User: The target is an acyl carrier protein from Actinomycetes, or possibly one domain of it. Where does this 88-residue minibinder sit on it?

Target sequence: MNKTDVVAVIIEELGARGCHLSGADLESDLIGAGMNSVNLVRVLSSLENRFDIEFDSSGFFTRPVTIARLEAEITSRVG

Starting binder: DEQRRAFLQAALEIFEEAKRALRRAKAELEKADPAQRERLERLIAEIESVLAKILELIFKFDKVDPETREEIFDDLKDLGDELRRILQ

Computed backbone of the complex, before any changes:
């Protein structure tokens, strides 16, 4: 699965929870853009399930969560 | 800062415990008969709420004054207790 496909899935999951972003928004801080913590948890959990991965929780504590970062985390763990 | 490190370590431990519980609850929901489904959905929602509250505390920790940081640490401990009550 290439990077463009992963980004598309992330955007789909965000849109399902009312966060409508595009490929132009890869570096937007999701919390800073108004995503609430419950929806963030749900997006992360859905992505973990959909890609059969586990995100490193300590990484979420120290840096902003962005589409680009989620893509990088997924790509490094798939496969 | 030792207070920050201790807080983040405690937060990570509780967060990982909640994530493991969430995964188990979701796996059980896939197998659930109708009698168990509503109970499992409530459990999942409660665990998701704990995870979200932990994230909110982490995001606030560096933004608040030292007195409030102690309160946030106490709130984190309360969330750990809440999680364990949810899971018993």
């Amino acid at each position: 699965m290439n990077k463009t496909d992963v980004v598309a899935v992330i955007i789909e999951e965000l849109g399902a929870r009312g966060c409508h972003l595009s490929g132009a928004d890869l570096e937007s801080d999701l919390i800073g853009a108004g995503m609430n913590s419950v929806n963030l948890v749900r997006v992360l959990s859905s992505l973990e399930n959909r890609f059969d991965i586990e995100f490193d929780s300590s990484g979420f504590f120290t840096r902003p969560v962005t589409i680009a970062r989620l893509e990088a985390e997924i790509t490094s763990r798939v496969g | 800062d030792e207070q920050r490190r201790a807080f983040l370590q405690a937060a990570l431990e509780i967060f990982e415990e909640a994530k493991r519980a969430l995964r188990r609850a979701k796996a059980e929901l896939e197998k659930a008969d109708p009698a168990q489904r509503e109970r499992l959905e409530r459990l999942i929602a409660e665990i998701e709420s704990v995870l979200a509250k932990i994230l909110e505390l982490i995001f606030k920790f560096d933004k608040v004054d030292p007195e409030t940081r102690e309160e946030i640490f106490d709130d984190l401990k309360d969330l750990g207790d809440e999680l364990r009550r949810i899971l018993q």

Model: The site is a largely helical surface. The binder's first helix lies against target Ser57, Ser58 and Phe61 and reaches Glu48 and Glu54. Its second helix meets target Ile31, Ser37, Val38, Val41, Arg42 and Phe61. All structures and binding outcomes here come from computer prediction, with no laboratory measurement behind them.

User: With the starting design as the baseline, what does K19N do?

Model: This variant is predicted to bind far worse. Binder Lys19, in the first helix, forms a salt bridge with target Glu48 and hydrogen bonds to Ser57 and the Phe55 backbone. With asparagine, no reliable binding arrangement emerges, probably because it lacks both lysine's reach and its charge.

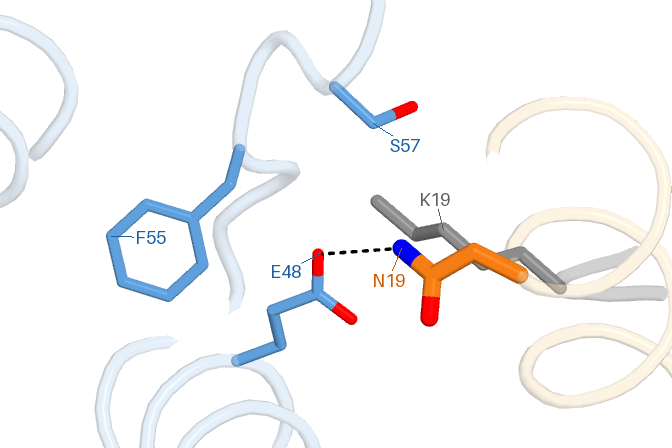
K19N near target Glu48, Phe55 and Ser57, with the old side chain gray, the new one orange and target residues blue. Throughout, dashed lines are the polar contacts of just the one model drawn; the text follows the consensus of the predictions, so the two can differ.

User: What about E16M, in the same helix?

Model: It underperforms in silico. Binder Glu16 hydrogen bonds to target Ser57, whereas methionine only rests against it. The serine seems to prefer a polar partner.

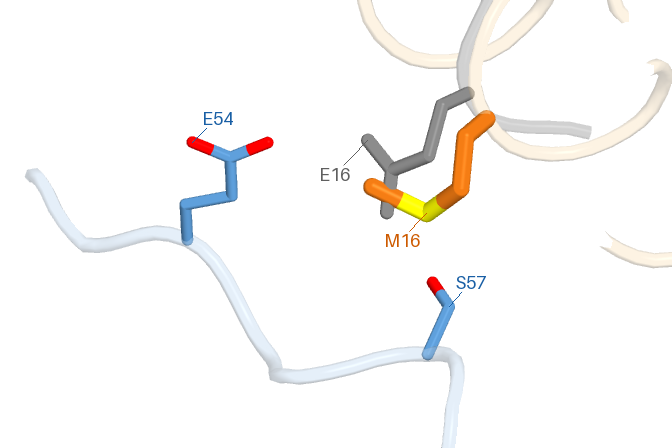
E16M beside target Glu54 and Ser57.

User: And A11L?

Model: The calculation disfavors it. Binder Ala11, also in the first helix, grazes target Phe61, but the larger leucine keeps no consistent target contact. New polar links appear elsewhere, including a salt bridge from binder Arg20 to target Glu54, so the contacts leave the loss unexplained.

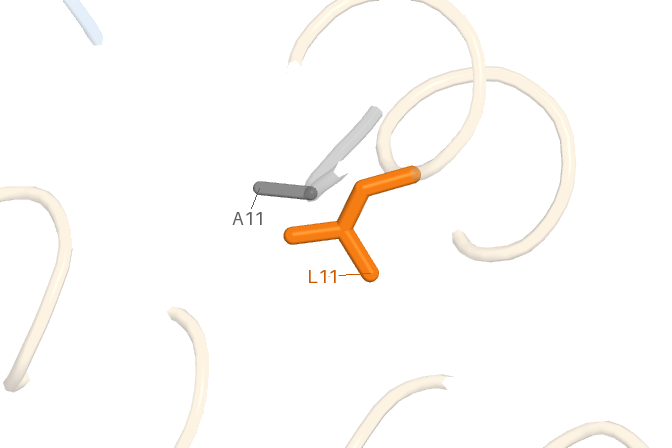
A11L, with no target residue near enough to draw.

User: How does E16Y fare?

Model: It is a poorer predicted binder. Tyrosine lies against target Ser57 and hydrogen bonds to its backbone, but the binder shifts. Binder Phe15 and Lys19 lose touch with Ser57, and binder Glu48 with target Val41. Taken with the methionine result, this suggests that glutamate fits here better than a large neutral side chain.

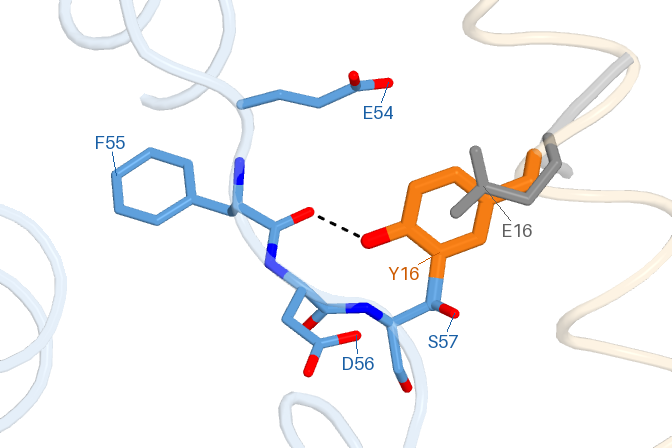
E16Y with target Glu54, Phe55, Asp56 and Ser57.

User: What happens with F15L?

Model: The swap is predicted to weaken binding greatly. From the first helix, binder Phe15 covers target Ser57 and Phe61, while leucine reaches only Phe61. Binder Leu12 also loses Phe61, and Lys19 its bond to Ser57, despite new contacts elsewhere. The broad, flat ring probably seats this helix in a way leucine cannot.

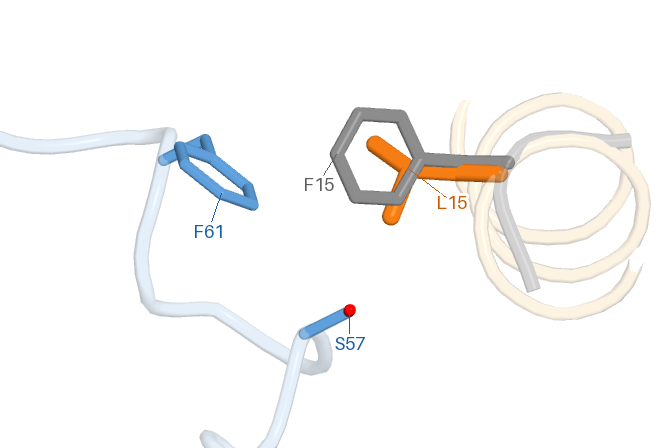
F15L next to target Ser57 and Phe61.

User: What about A52G, in the second helix?

Model: It outperforms the baseline in silico and takes its place. Binder Ala52 presses against target Ser37 and Val38, while glycine just brushes them and Val41. Binder Lys26 gains polar links to target Glu48, Asn49 and the Ser45 backbone, although binder Lys19 loses target Ser57 and binder Glu56 loses Ser37. Glycine usually costs helix stability, but removing the methyl group may let the surfaces settle together more comfortably.

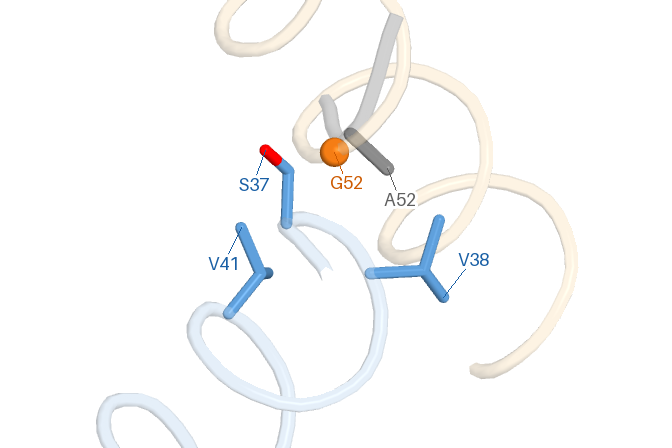
A52G facing target Ser37, Val38 and Val41.

User: What do L51M and F59W do together?

Model: The pair is predicted to strengthen binding, and both swaps join A52G in the baseline. In the second helix, binder Met51 meets target Val41 just as leucine does. Binder Phe59 touches only target Ile31, whereas tryptophan also reaches Ser37, Leu40 and Arg63 and hydrogen bonds to the Phe60 backbone.

The binder's Gly52 backbone and Glu56 gain hydrogen bonds to target Ser37, while binder Lys26 loses target Glu48 and Asn49. Tryptophan's larger ring and NH donor offer a plausible explanation, but neither swap is tested alone, so the credit cannot be divided.

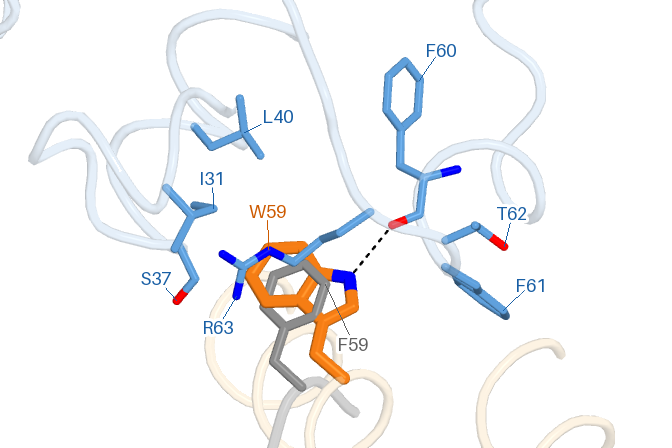
F59W among target Ile31, Ser37, Leu40, Phe60, Phe61, Thr62 and Arg63.

User: And D1S with K63R?

Model: Predicted binding is about the same, so neither is kept. The binder's flexible first residue has no lasting target contact in either form. Binder Lys63, in the second helix, sits near the positively charged target Arg63, and arginine preserves that pairing of like charges.

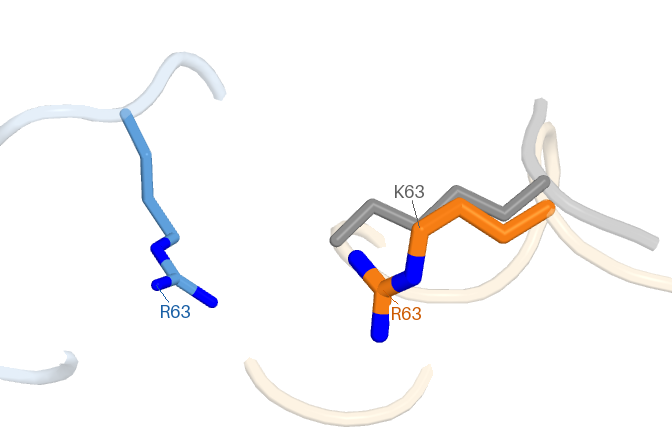
K63R close to target Arg63.

User: How does K19A compare?

Model: It underperforms badly in silico. Alanine can supply neither binder Lys19's salt bridge to target Glu48 nor its hydrogen bond to the Phe55 backbone, and the binder's placement becomes uncertain. As with asparagine, the likely problem is losing a long, positively charged side chain.

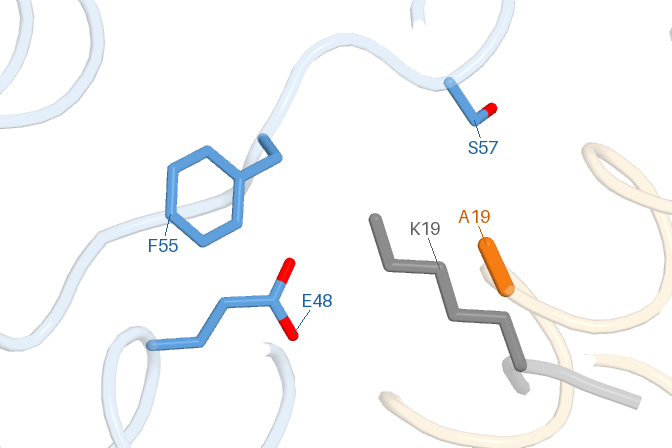
K19A with target Glu48, Phe55 and Ser57.

User: What about F15D with K63Q?

Model: The calculation strongly disfavors this variant. The binder adopts a different position, in which neither new residue holds a target contact. Glutamine removes the like charge near target Arg63, but aspartate puts a small charged group where binder Phe15 covers target Ser57 and Phe61. Given F15L, the missing ring is the likelier cause, though the swaps are not separated here.

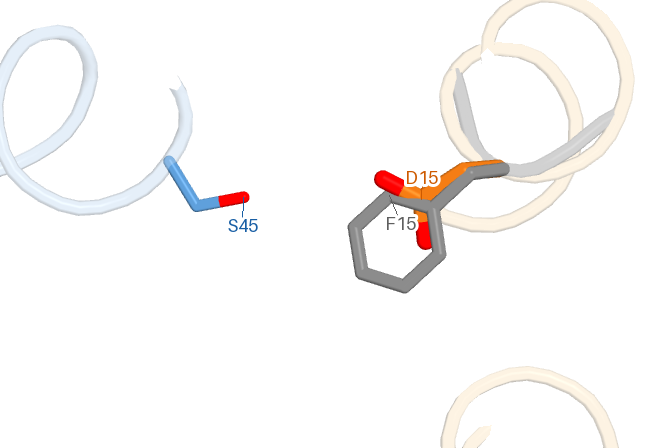
F15D and target Ser45, with the old binder laid onto the new pose.

User: And F15L combined with K19I?

Model: This is a much poorer predicted binder, with no dependable placement on the target. Leucine removes the aromatic ring facing target Ser57 and Phe61, and isoleucine cannot make lysine's polar links to target Glu48 and Phe55. Either could be responsible, since earlier single swaps at both positions are heavily disfavored.

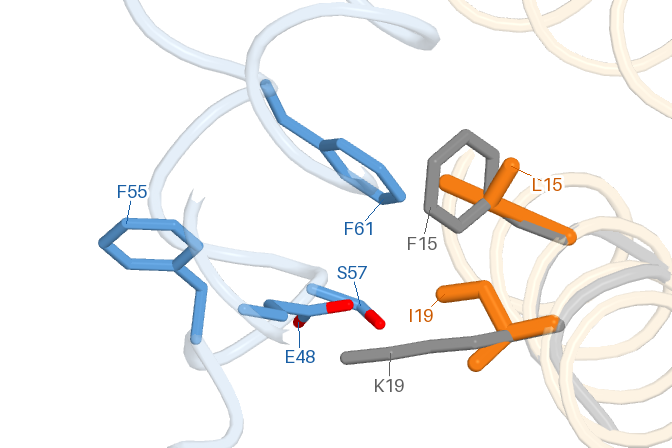
K19I and F15L near target Glu48, Phe55, Ser57 and Phe61, with the variant laid onto the earlier design's pose.

User: What does L8A do?

Model: It leaves predicted binding essentially unchanged and is not adopted. Binder Leu8, early in the first helix, only skims target Phe61, and alanine does likewise. Binder Leu12 picks up target Ser58. Side-chain size seems to matter little at this edge.

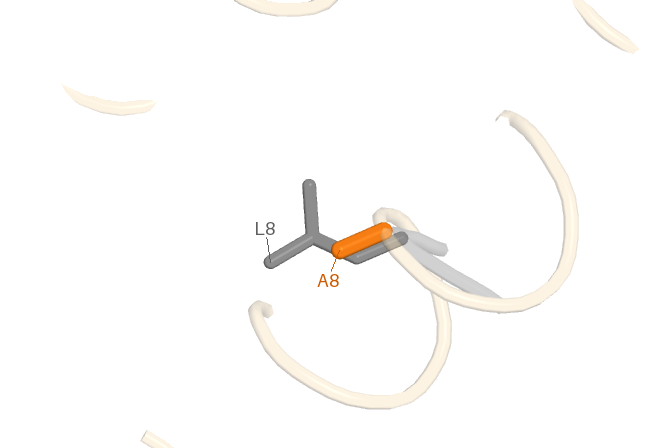
L8A, with no target residue in drawing range.

User: How about F15P?

Model: Binding is predicted to be far worse. The binder sits differently, with proline against target Ser37 instead of phenylalanine against Ser57 and Phe61. Proline may distort the helix, but losing the aromatic ring is what every swap at this position shares.

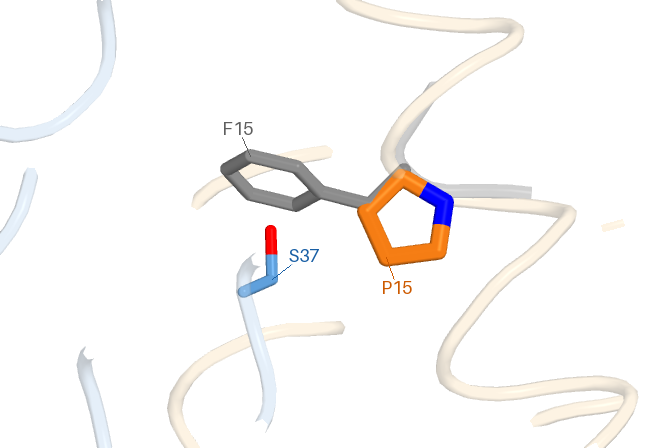
F15P and target Ser37, with the old binder overlaid on the new pose.

User: And E56N?

Model: It performs on a par with the baseline in silico, so glutamate stays. In the second helix, binder Glu56 lies against target Ser37 and hydrogen bonds to it. Asparagine keeps just the hydrogen bond, and binder Arg23 loses its salt bridge to target Glu54. A neutral polar group appears sufficient for Ser37.

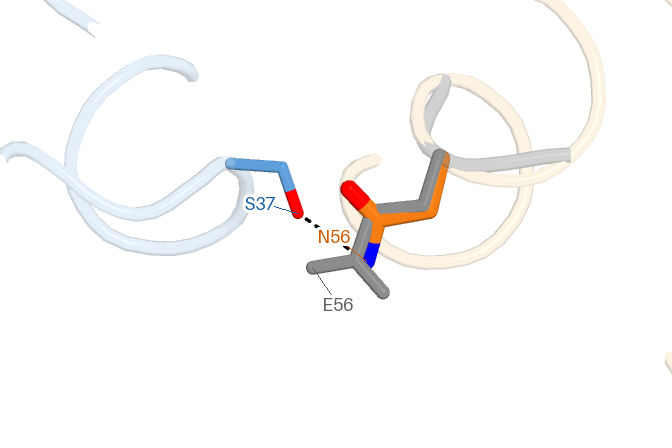
E56N beside target Ser37.

User: What happens with W59E?

Model: It is predicted to bind worse. Binder Trp59 spans target Ile31, Ser37, Leu40 and Arg63 and bonds to the Phe60 backbone. Glutamate touches only target Val38, with the binder repositioned, and forms no salt bridge with Arg63. This partly greasy patch seems to suit a large ring better than an acid.

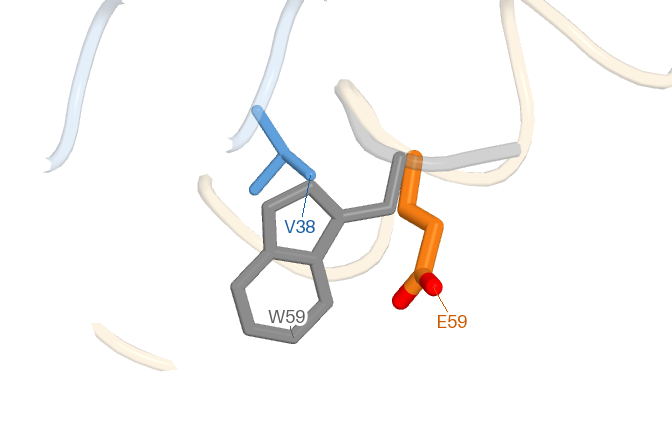
W59E and target Val38, with the old binder superimposed on the new pose.

User: What about K63V?

Model: The calculation shows no real preference, and the baseline stands. Valine removes the positive charge near target Arg63 but makes no stable contact itself. A few contacts appear elsewhere, such as a hydrogen bond from binder Lys26 to target Asn49. The like charges apparently cost little, perhaps because flexible side chains can avoid each other.

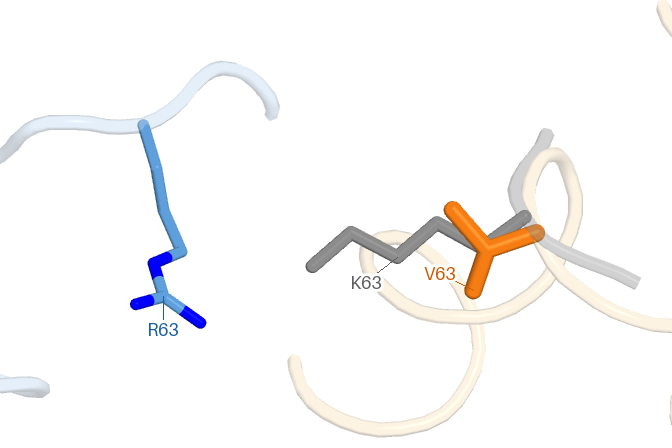
K63V near target Arg63.

User: How does I58A fare?

Model: It is a better predicted binder and becomes the baseline. Binder position 58, in the second helix, touches target Phe61 as either isoleucine or alanine. With alanine, binder Ala11 also meets Phe61 and binder Leu12 meets target Ser57 and Ser58, while binder Lys26 loses its bond to target Ser45. The smaller side chain may leave room for Phe61 to nestle between the helices.

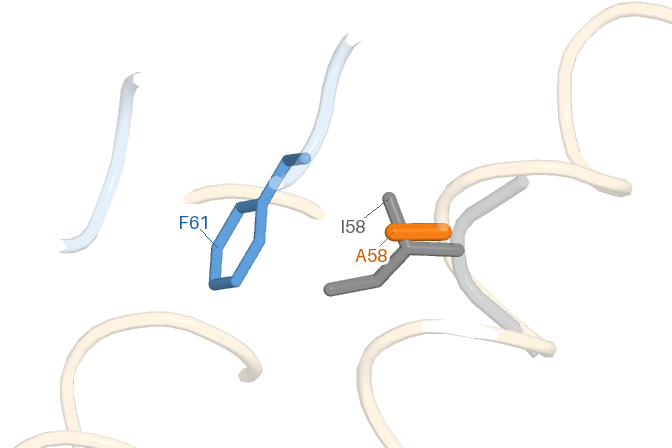
I58A against target Phe61.

User: And L8P with S49T?

Model: Together they make little difference to predicted binding, and neither is carried forward. Binder Leu8 rests against target Phe61 in this baseline, and proline makes only glancing contact. Binder position 49, in the second helix, just brushes target Val38 as serine or threonine. Both positions appear peripheral.

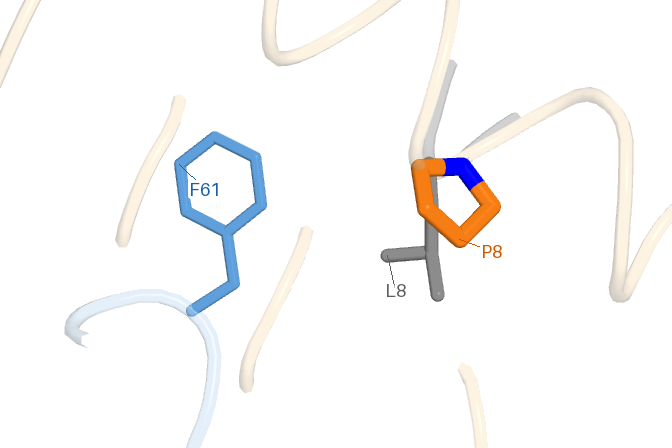
L8P near target Phe61.

User: Which design is best overall?

Model: The one carrying L51M, A52G, I58A and F59W. It is predicted to bind far better than the starting design, and its interface is modelled with confidence.

Final binder: DEQRRAFLQAALEIFEEAKRALRRAKAELEKADPAQRERLERLIAEIESVMGKILELAWKFDKVDPETREEIFDDLKDLGDELRRILQ

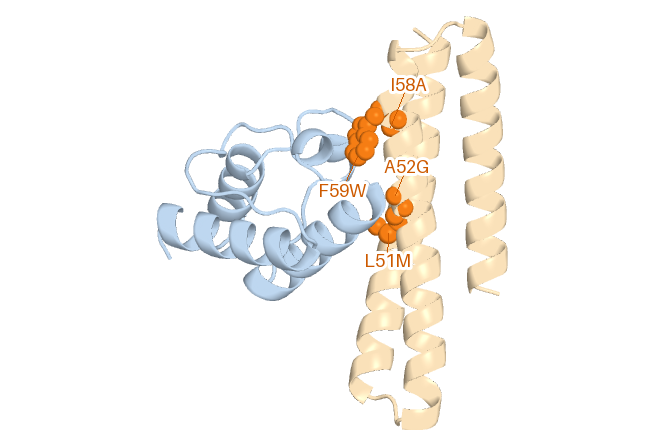
The final complex, with the target pale blue, the binder pale orange and side chains that differ from the start as orange spheres.

User: So what does this target want from a binder?

Model: Above all, the predictions favor two anchors in the binder's first helix: an aromatic ring at 15, over target Ser57 and Phe61, and a long, positive lysine at 19, reaching target Glu48 and the Phe55 backbone. Beside them, they favor glutamate at 16 for target Ser57, and alanine over leucine at 11.

In the second helix, they favor small residues where the fit seems close: glycine at 52 by target Ser37, and alanine at 58 by Phe61. Tryptophan at 59, filling the patch around target Ile31 and Leu40, is favored together with methionine at 51 against Val41. Either polar residue tried at 56 serves target Ser37, and binder positions 1, 8, 49 and 63 look tolerant of the swaps tried.

The predictions argue against replacing binder Phe15 or Lys19, placing a large neutral residue at 16, or putting an acid at 59.